# Shaping a minibinder against Rho1

The target was the Ras-like GTP-binding protein Rho1.

Target sequence: MSIQKKLIVVGDGACGKTCLLLAFAKDIYTEGYIPTVFETYVANIEADGKNVDLCLWDTAGQEDYARLRALQYPGTDVVLICFSVAWPDSLKNVYDRWWPEVKHFCPNVPILLIGTKSDIREDKQELTMLEQMKKRPVTREDAEAVAKRIRAMTYLECSAKTRFNIHTVFAEATRAAISQKKKRYKPNCVLI

Starting binder: NSKKRFRKMILLQFAYNLFMEAFGKGLVSADEIEEAFEEMQKDENGEEVIKKIIKKLIELLKKQ

This is the structural model for those sequences.
């Protein structure tokens, strides 16, 4: 019998959230009408010897619909906040935009910080183009500092292009979702 | 139980996706979506309310 958990992915629209989900998820809907805006994914993953059904929620491309995006947060067991290693502004938005929203709607839910497109660090052509725009990739040190400020459980990098570290991201997210240690708050009237 | 909660969550996600498509086509308003989600998420409402809304959304999207 499997454990059932909900994962949501947030972050700026161009950071590759959908590609990350698709690189990992199994297709589970083969019948009836399939919506074109967001797709529902349920992936089965084993983590720490436990069988977990992970419901994957994607918020890609809906930055302007905060009221409607907020409808997706109830029941969330783990949040991935994503930014692109190629775009320093997307890391800035983790702290300025996405973390405040997640903290408000998903208090006490574990957060992982995910740097996507990590392959750019070894791509001479892309690095040259960034330098010409007087930009550079997000440094690991800057990303880890943001992870500390938002109290993320960890910082991980991945690349959907090379498929680097994709399974590790979801394995660590699943471990976070199943290892919620925070006990329910009890009033002082407990007899023991 | 947790299996009922998980089925409800999957149905809510399916309803959400249909609402977003209808919203993008101008067939529903954001206020209508929020009101529907308040109703669907009530603890006393089971899967039947959600399934009714899904059915209505599918019919709305088919009409053109």
């Amino acid at each position: 019998m499997s454990i059932q958990k909900k994962l949501i992915v947030v972050g700026d629209g161009a950071c590759g959230k959908t590609c990350l989900l698709l690189a990992f998820a199994k297709d589970i809907y083969t019948e009836g009408y399939i919506p074109t805006v967001f797709e529902t994914y349920v992936a089965n993953i084993e983590a720490d010897g436990k069988n977990v059904d992970l419901c994957l929620w994607d918020t890609a491309g809906q930055e302007d619909y905060a009221r409607l995006r907020a409808l997706q947060y109830p029941g969330t067991d783990v949040v991935l906040i994503c930014f692109s290693v190629a775009w320093p502004d997307s890391l800035k938005n983790v702290y300025d935009r996405w973390w405040p929203e997640v903290k408000h709607f998903c208090p006490n839910v574990p957060i992982l910080l995910i740097g996507t497109k990590s392959d750019i660090r070894e791509d001479k052509q892309e690095l040259t183009m960034l330098e010409q725009m007087k930009k550079r990739p997000v440094t690991r040190e800057d990303a880890e500092a943001v992870a500390k400020r938002i109290r993320a459980m960890t910082y991980l990098e991945c690349s959907a292009k090379t498929r680097f570290n994709i399974h590790t991201v979801f394995a660590e997210a699943t471990r976070a979702a199943i290892s919620q240690k925070k006990k329910r708050y009890k009033p002082n009237c407990v007899l023991i | 139980n947790s299996k009922k909660r998980f089925r409800k969550m999957i149905l809510l996600q399916f309803a959400y996706n249909l609402f977003m498509e209808a919203f993008g086509k101008g067939l529903v308003s954001a206020d209508e979506i929020e009101e529907a989600f308040e109703e669907m998420q009530k603890d006393e409402n089971g899967e039947e309310v959600i399934k009714k809304i899904i059915k209505k959304l599918i019919e709305l999207l088919k009409k053109q």

Every structure and outcome here was predicted by computation, and none was measured in an experiment.

## The first helix and the target's strands

The first mutant, Q13L with E21T, showed essentially unaltered computed binding. The starting binder could not be placed reliably on Rho1. In the mutant, Leu13 lay against target Tyr41 and Trp57, while Thr21 made no lasting contact. The starting design remained the current lead.

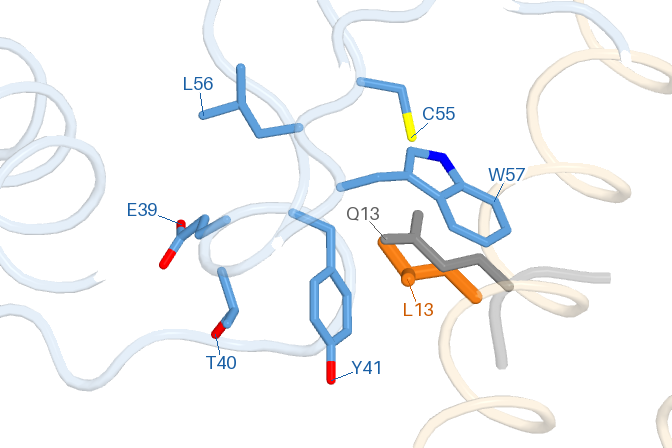
Q13L near target Tyr41, Leu56 and Trp57, with the old side chain gray, the new one orange and target residues blue. Only one of the repeated predictions is pictured each time, with dashes for its possible hydrogen bonds; a bond that most other predictions lack is treated as absent in the text.

Against that lead, Q13N won on predicted affinity and replaced it. Asn13 hydrogen-bonded to the backbone of target Leu56 and rested against Trp57. Its amide, on a side chain one carbon shorter than glutamine's, probably sat at a suitable distance for a bond that leucine's side chain cannot make.

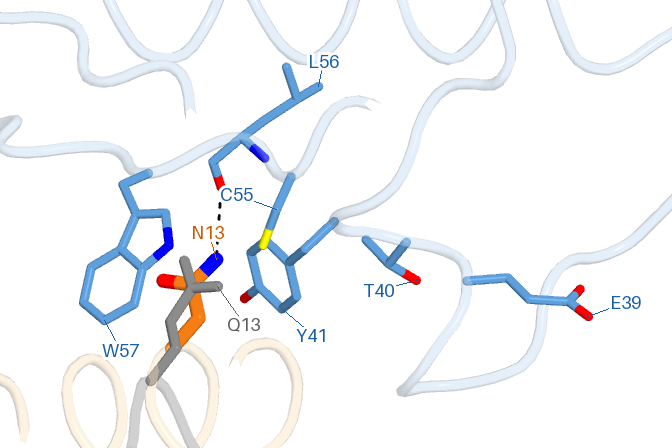
Q13N beside target Tyr41, Leu56 and Trp57.

The R5Y and E34K mutations reduced predicted affinity, leaving no reliable binding mode. Binder Arg5 had lacked a steady partner, but Glu34, on the second helix, had touched target Leu71 and formed a salt bridge with Arg67. Charge repulsion from lysine was a plausible cause, though it was not isolated.

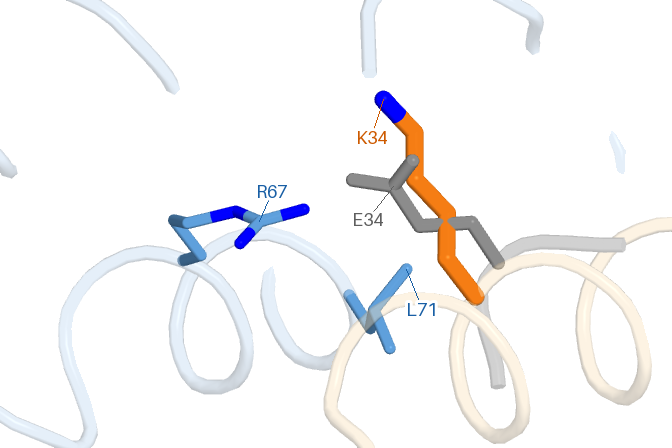
E34K with target Arg67 and Leu71.

Computed binding for R5H, M9W, L12I and F23I together was far weaker, with no dependable placement. Binder Met9 and Leu12 had both leaned on target Trp57, and Phe23 on target Tyr65 and Leu68. Bulky tryptophan or β-branched isoleucine may have disrupted this packing.

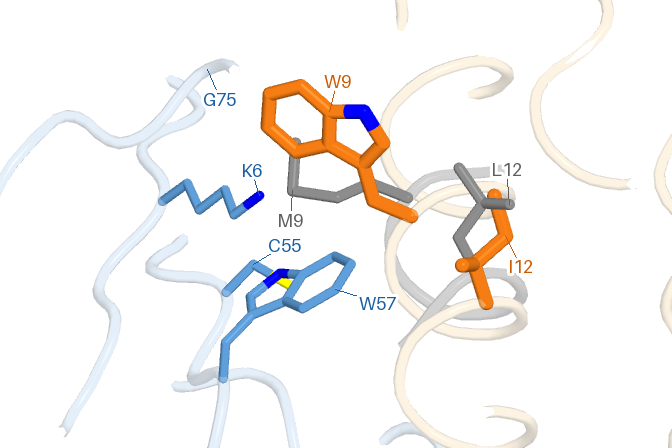
M9W and L12I near target Lys6, Cys55 and Trp57.

## Binder positions 10 and 30, and the N-terminus

The I10V, A30E mutant beat the current lead on modelled affinity, and both mutations were kept. On the first helix, the smaller Val10 held on to target Val42 but lost Phe38. On the second, Glu30 touched target Arg67 and Leu68, as alanine had. An acid near arginine may have helped, although no salt bridge appeared in this model.

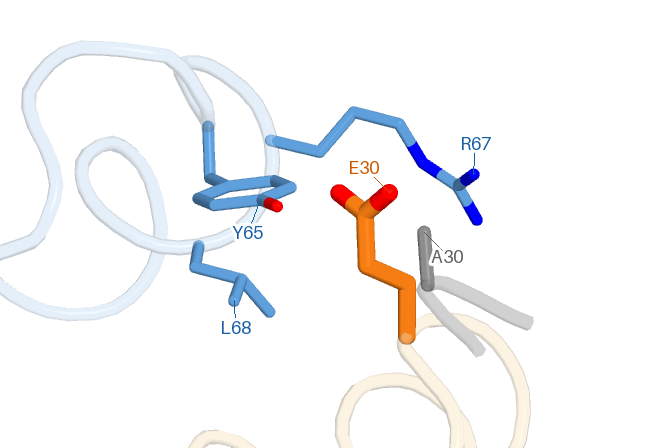
A30E beside target Tyr65, Arg67 and Leu68.

Combining the reversal E30A with N45D lowered expected affinity. Ala30 kept target Leu68 but lost Arg67, and new first-helix contacts with target Phe38 and Tyr41 did not compensate. Binder loop position 45 had no stable contact either way, which suggested that Glu30 mattered.

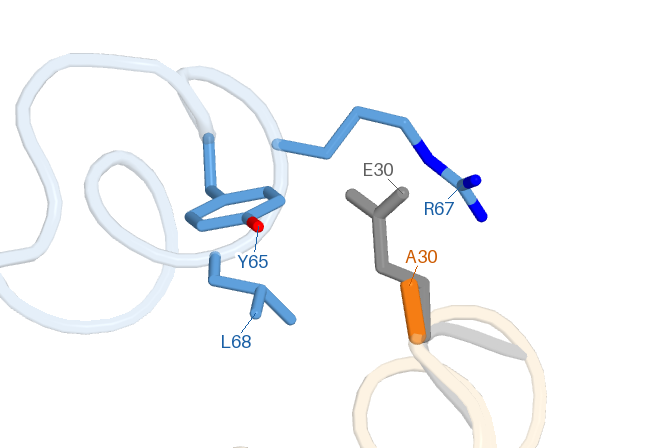
E30A beside target Tyr65, Arg67 and Leu68.

For K3E, computed binding was about the same, so the lead stood. Binder Lys3 had only grazed target Met1 and Gln4, and glutamate merely brushed Gln4. This position was probably too peripheral for charge to count.

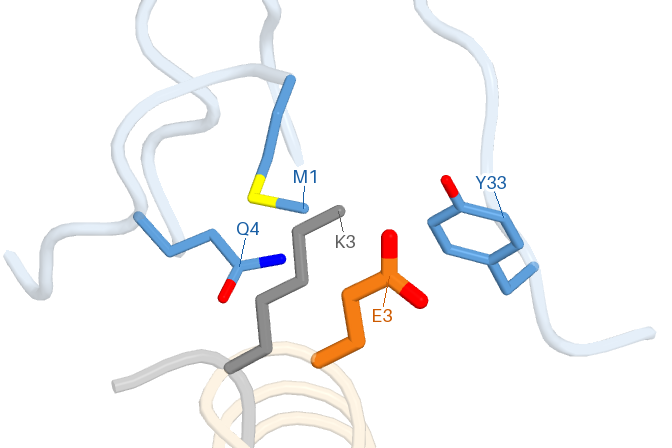
K3E near target Met1 and Gln4.

V10A lost heavily to the current lead on predicted affinity. Valine had nestled against target Val42, whereas alanine only skimmed Cys55. Since both isoleucine and valine reached Val42, alanine was probably too small to cover this hydrophobic spot.

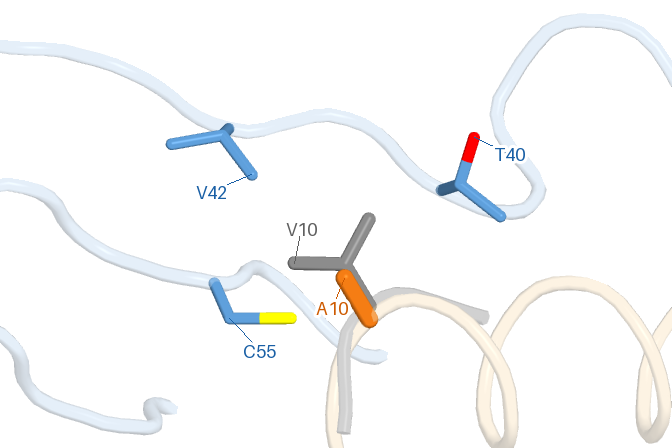
V10A with target Thr40, Val42 and Cys55.

## The middle of the interface and its flanks

Y16M with F23L enhanced predicted affinity, giving a new lead. Binder Tyr16 had touched target Trp57, Leu68, Leu71 and Gln72, hydrogen-bonding to Gln72 and the Leu68 backbone. Met16 kept only the Gln72 packing, while Leu23 retained target Tyr65 but lost Leu68.

Those losses did not explain the gain. Elsewhere, binder Phe6 and Val10 picked up target Phe38, and Asn13 reached target Tyr41, so the first helix may have settled more favorably.

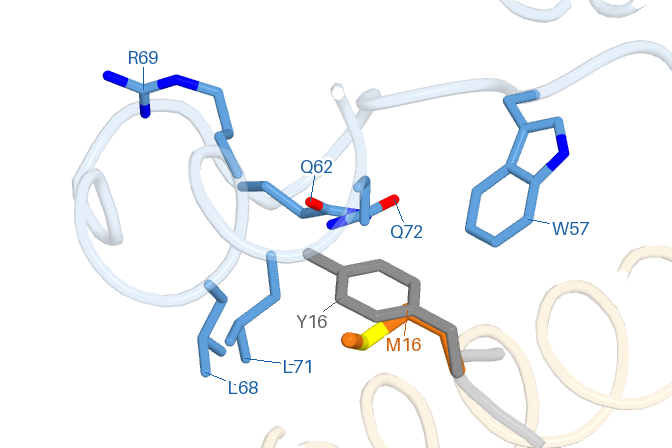
Y16M among target Trp57, Leu68, Leu71 and Gln72.

Modelling N13D with E34H gave far weaker binding and no trustworthy placement. Binder Asn13 had bonded to the target's Leu56 backbone, and Glu34 had paired with target Arg67. Aspartate lacks asparagine's side-chain hydrogen-bond donor, and histidine lacks glutamate's negative charge, so either could have been responsible.

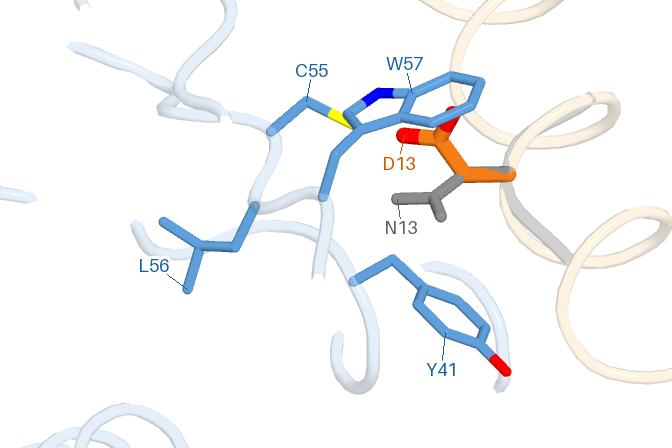
N13D, laid onto the earlier design's pose, near target Leu56 and Trp57.

The F6I, E30T mutant fell far behind the current lead on predicted affinity. Ile6 kept most of phenylalanine's partners but lost target Asp53, and Thr30 lost target Arg67. Binder Met9 and Val10 also slipped off Trp57 and Val42, respectively. New hydrogen bonds to target Gln4 and a salt bridge to Asp77 apparently could not offset the lost packing.

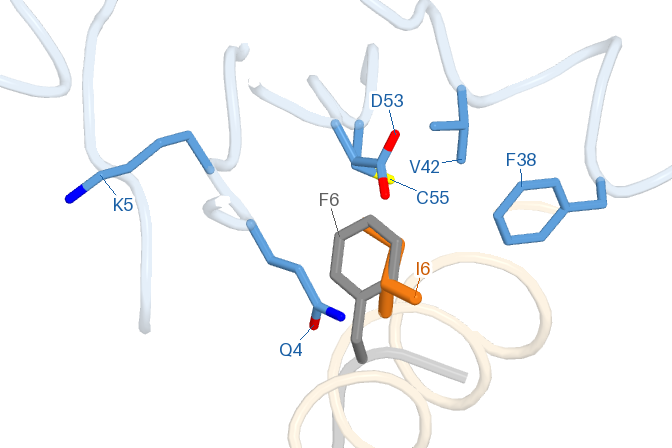
F6I among target Gln4, Phe38, Val42, Asp53 and Cys55.

M16N sharply reduced expected affinity, despite adding a hydrogen bond to target Gln72. Binder Phe6, Asn13 and Met20 lost target Phe38, Tyr41 and Tyr65, respectively. Methionine and tyrosine both offer more reach and nonpolar surface than asparagine, which may have been needed to seat the helix.

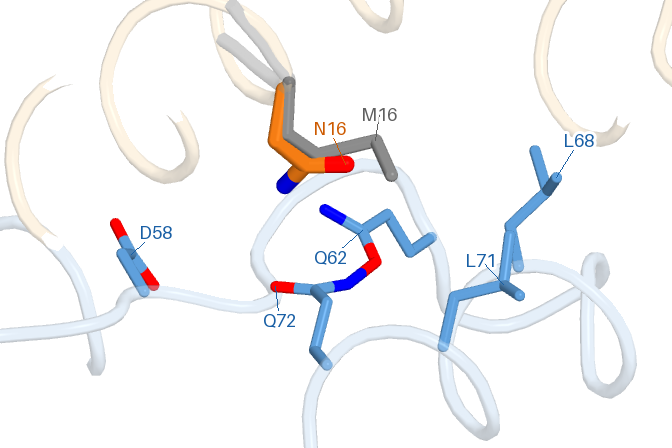
M16N near target Gln62, Leu68 and Gln72.

## Around target Tyr65 and Tyr41

Computed binding for L23K with D31E was weaker. Lys23 stayed against target Tyr65 and added a hydrogen bond, but binder Met20 lost that ring. Glu31 also gave up the salt bridge that Asp31 had made with target Arg67, suggesting that geometry mattered as well as charge.

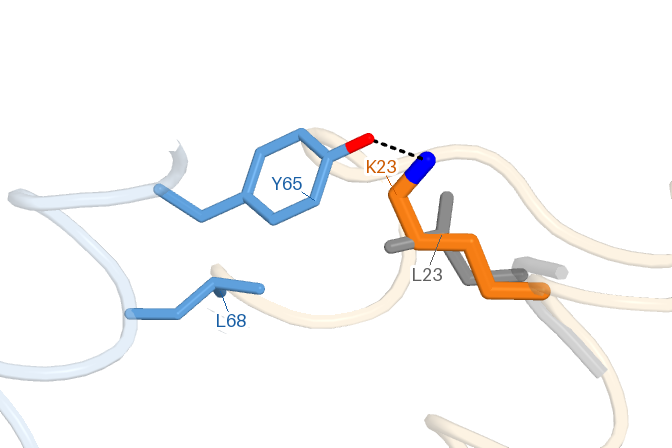
L23K beside target Tyr65 and Leu68.

A mutant combining F14I, G24H, I33V and E38I won on predicted affinity and became the current lead. Binder Ile14 still touched target Val37 and Tyr41, while Val33 and Ile38 preserved contacts with target Leu68 and Leu71, respectively. Where glycine had lacked a partner, His24 hydrogen-bonded to the backbone of Gly61 in a target loop. Binder Glu30 also gained a salt bridge with Arg67. Both additions plausibly helped, but no single mutation could be credited.

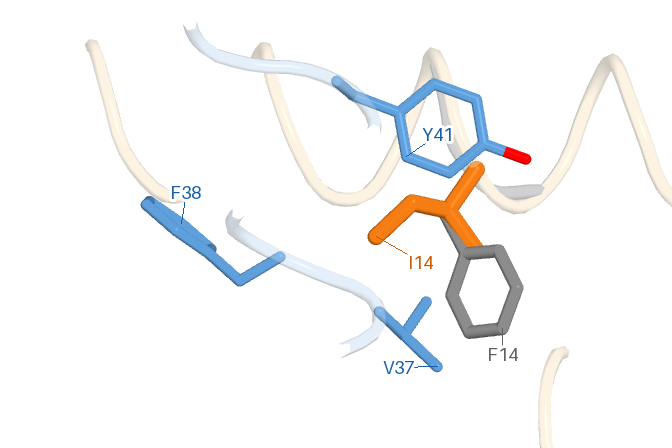
F14I with target Val37, Phe38 and Tyr41.

Together, F6Y, I14V, M16Y and E30R lowered modelled affinity. Tyr6 and Tyr16 formed hydrogen bonds to the target backbone, and Val14 added target Phe38. However, Tyr6 lost target Val42, His24 left target Gly61, and position 30 traded its salt bridge with target Arg67 for one with Asp64. The losses presumably outweighed the gains.

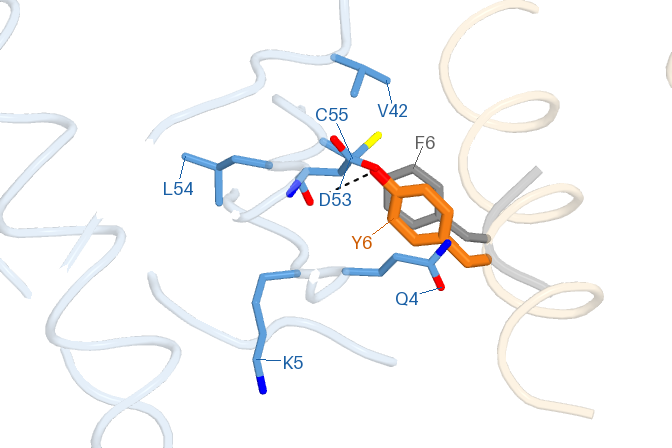
F6Y near target Gln4, Val42, Asp53 and Cys55.

## What Rho1 wanted from a binder

The best design carried I10V, Q13N, F14I, Y16M, F23L, G24H, A30E, I33V and E38I. It was predicted to bind far better than the start, with a confidently modelled interface.

Final binder: NSKKRFRKMVLLNIAMNLFMEALHKGLVSEDEVEEAFIEMQKDENGEEVIKKIIKKLIELLKKQ

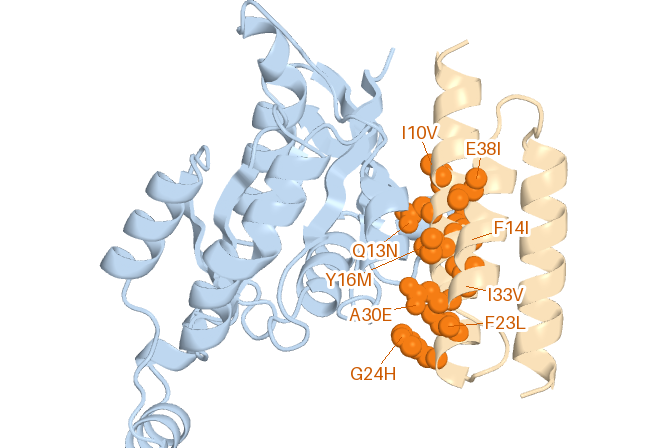
The final complex, with the target pale blue, the binder pale orange and side chains that differ from the start as orange spheres.

On the binder's first helix, the predictions favored hydrophobic side chains at positions 6, 9, 10, 12 and 14, covering the target around Tyr41, Val42, Cys55 and Trp57. Among them sat Asn13, its short amide bonded to the target's Leu56 backbone. Farther along, the favored combination placed Met16 against target Gln72, Met20 and Leu23 against target Tyr65, and His24 at target Gly61.

On the second helix, they favored acidic Glu30, Asp31 and Glu34 around target Arg67, with nonpolar Val33, Phe37 and Ile38 covering target Leu68 and Leu71.

The predictions most clearly disfavored alanine at binder position 10 and asparagine at 16. Mutants that removed the acid at 30 or 34 also fared worse, though always alongside other changes. Extra hydrogen bonds did not reliably improve predicted binding when packing was lost elsewhere.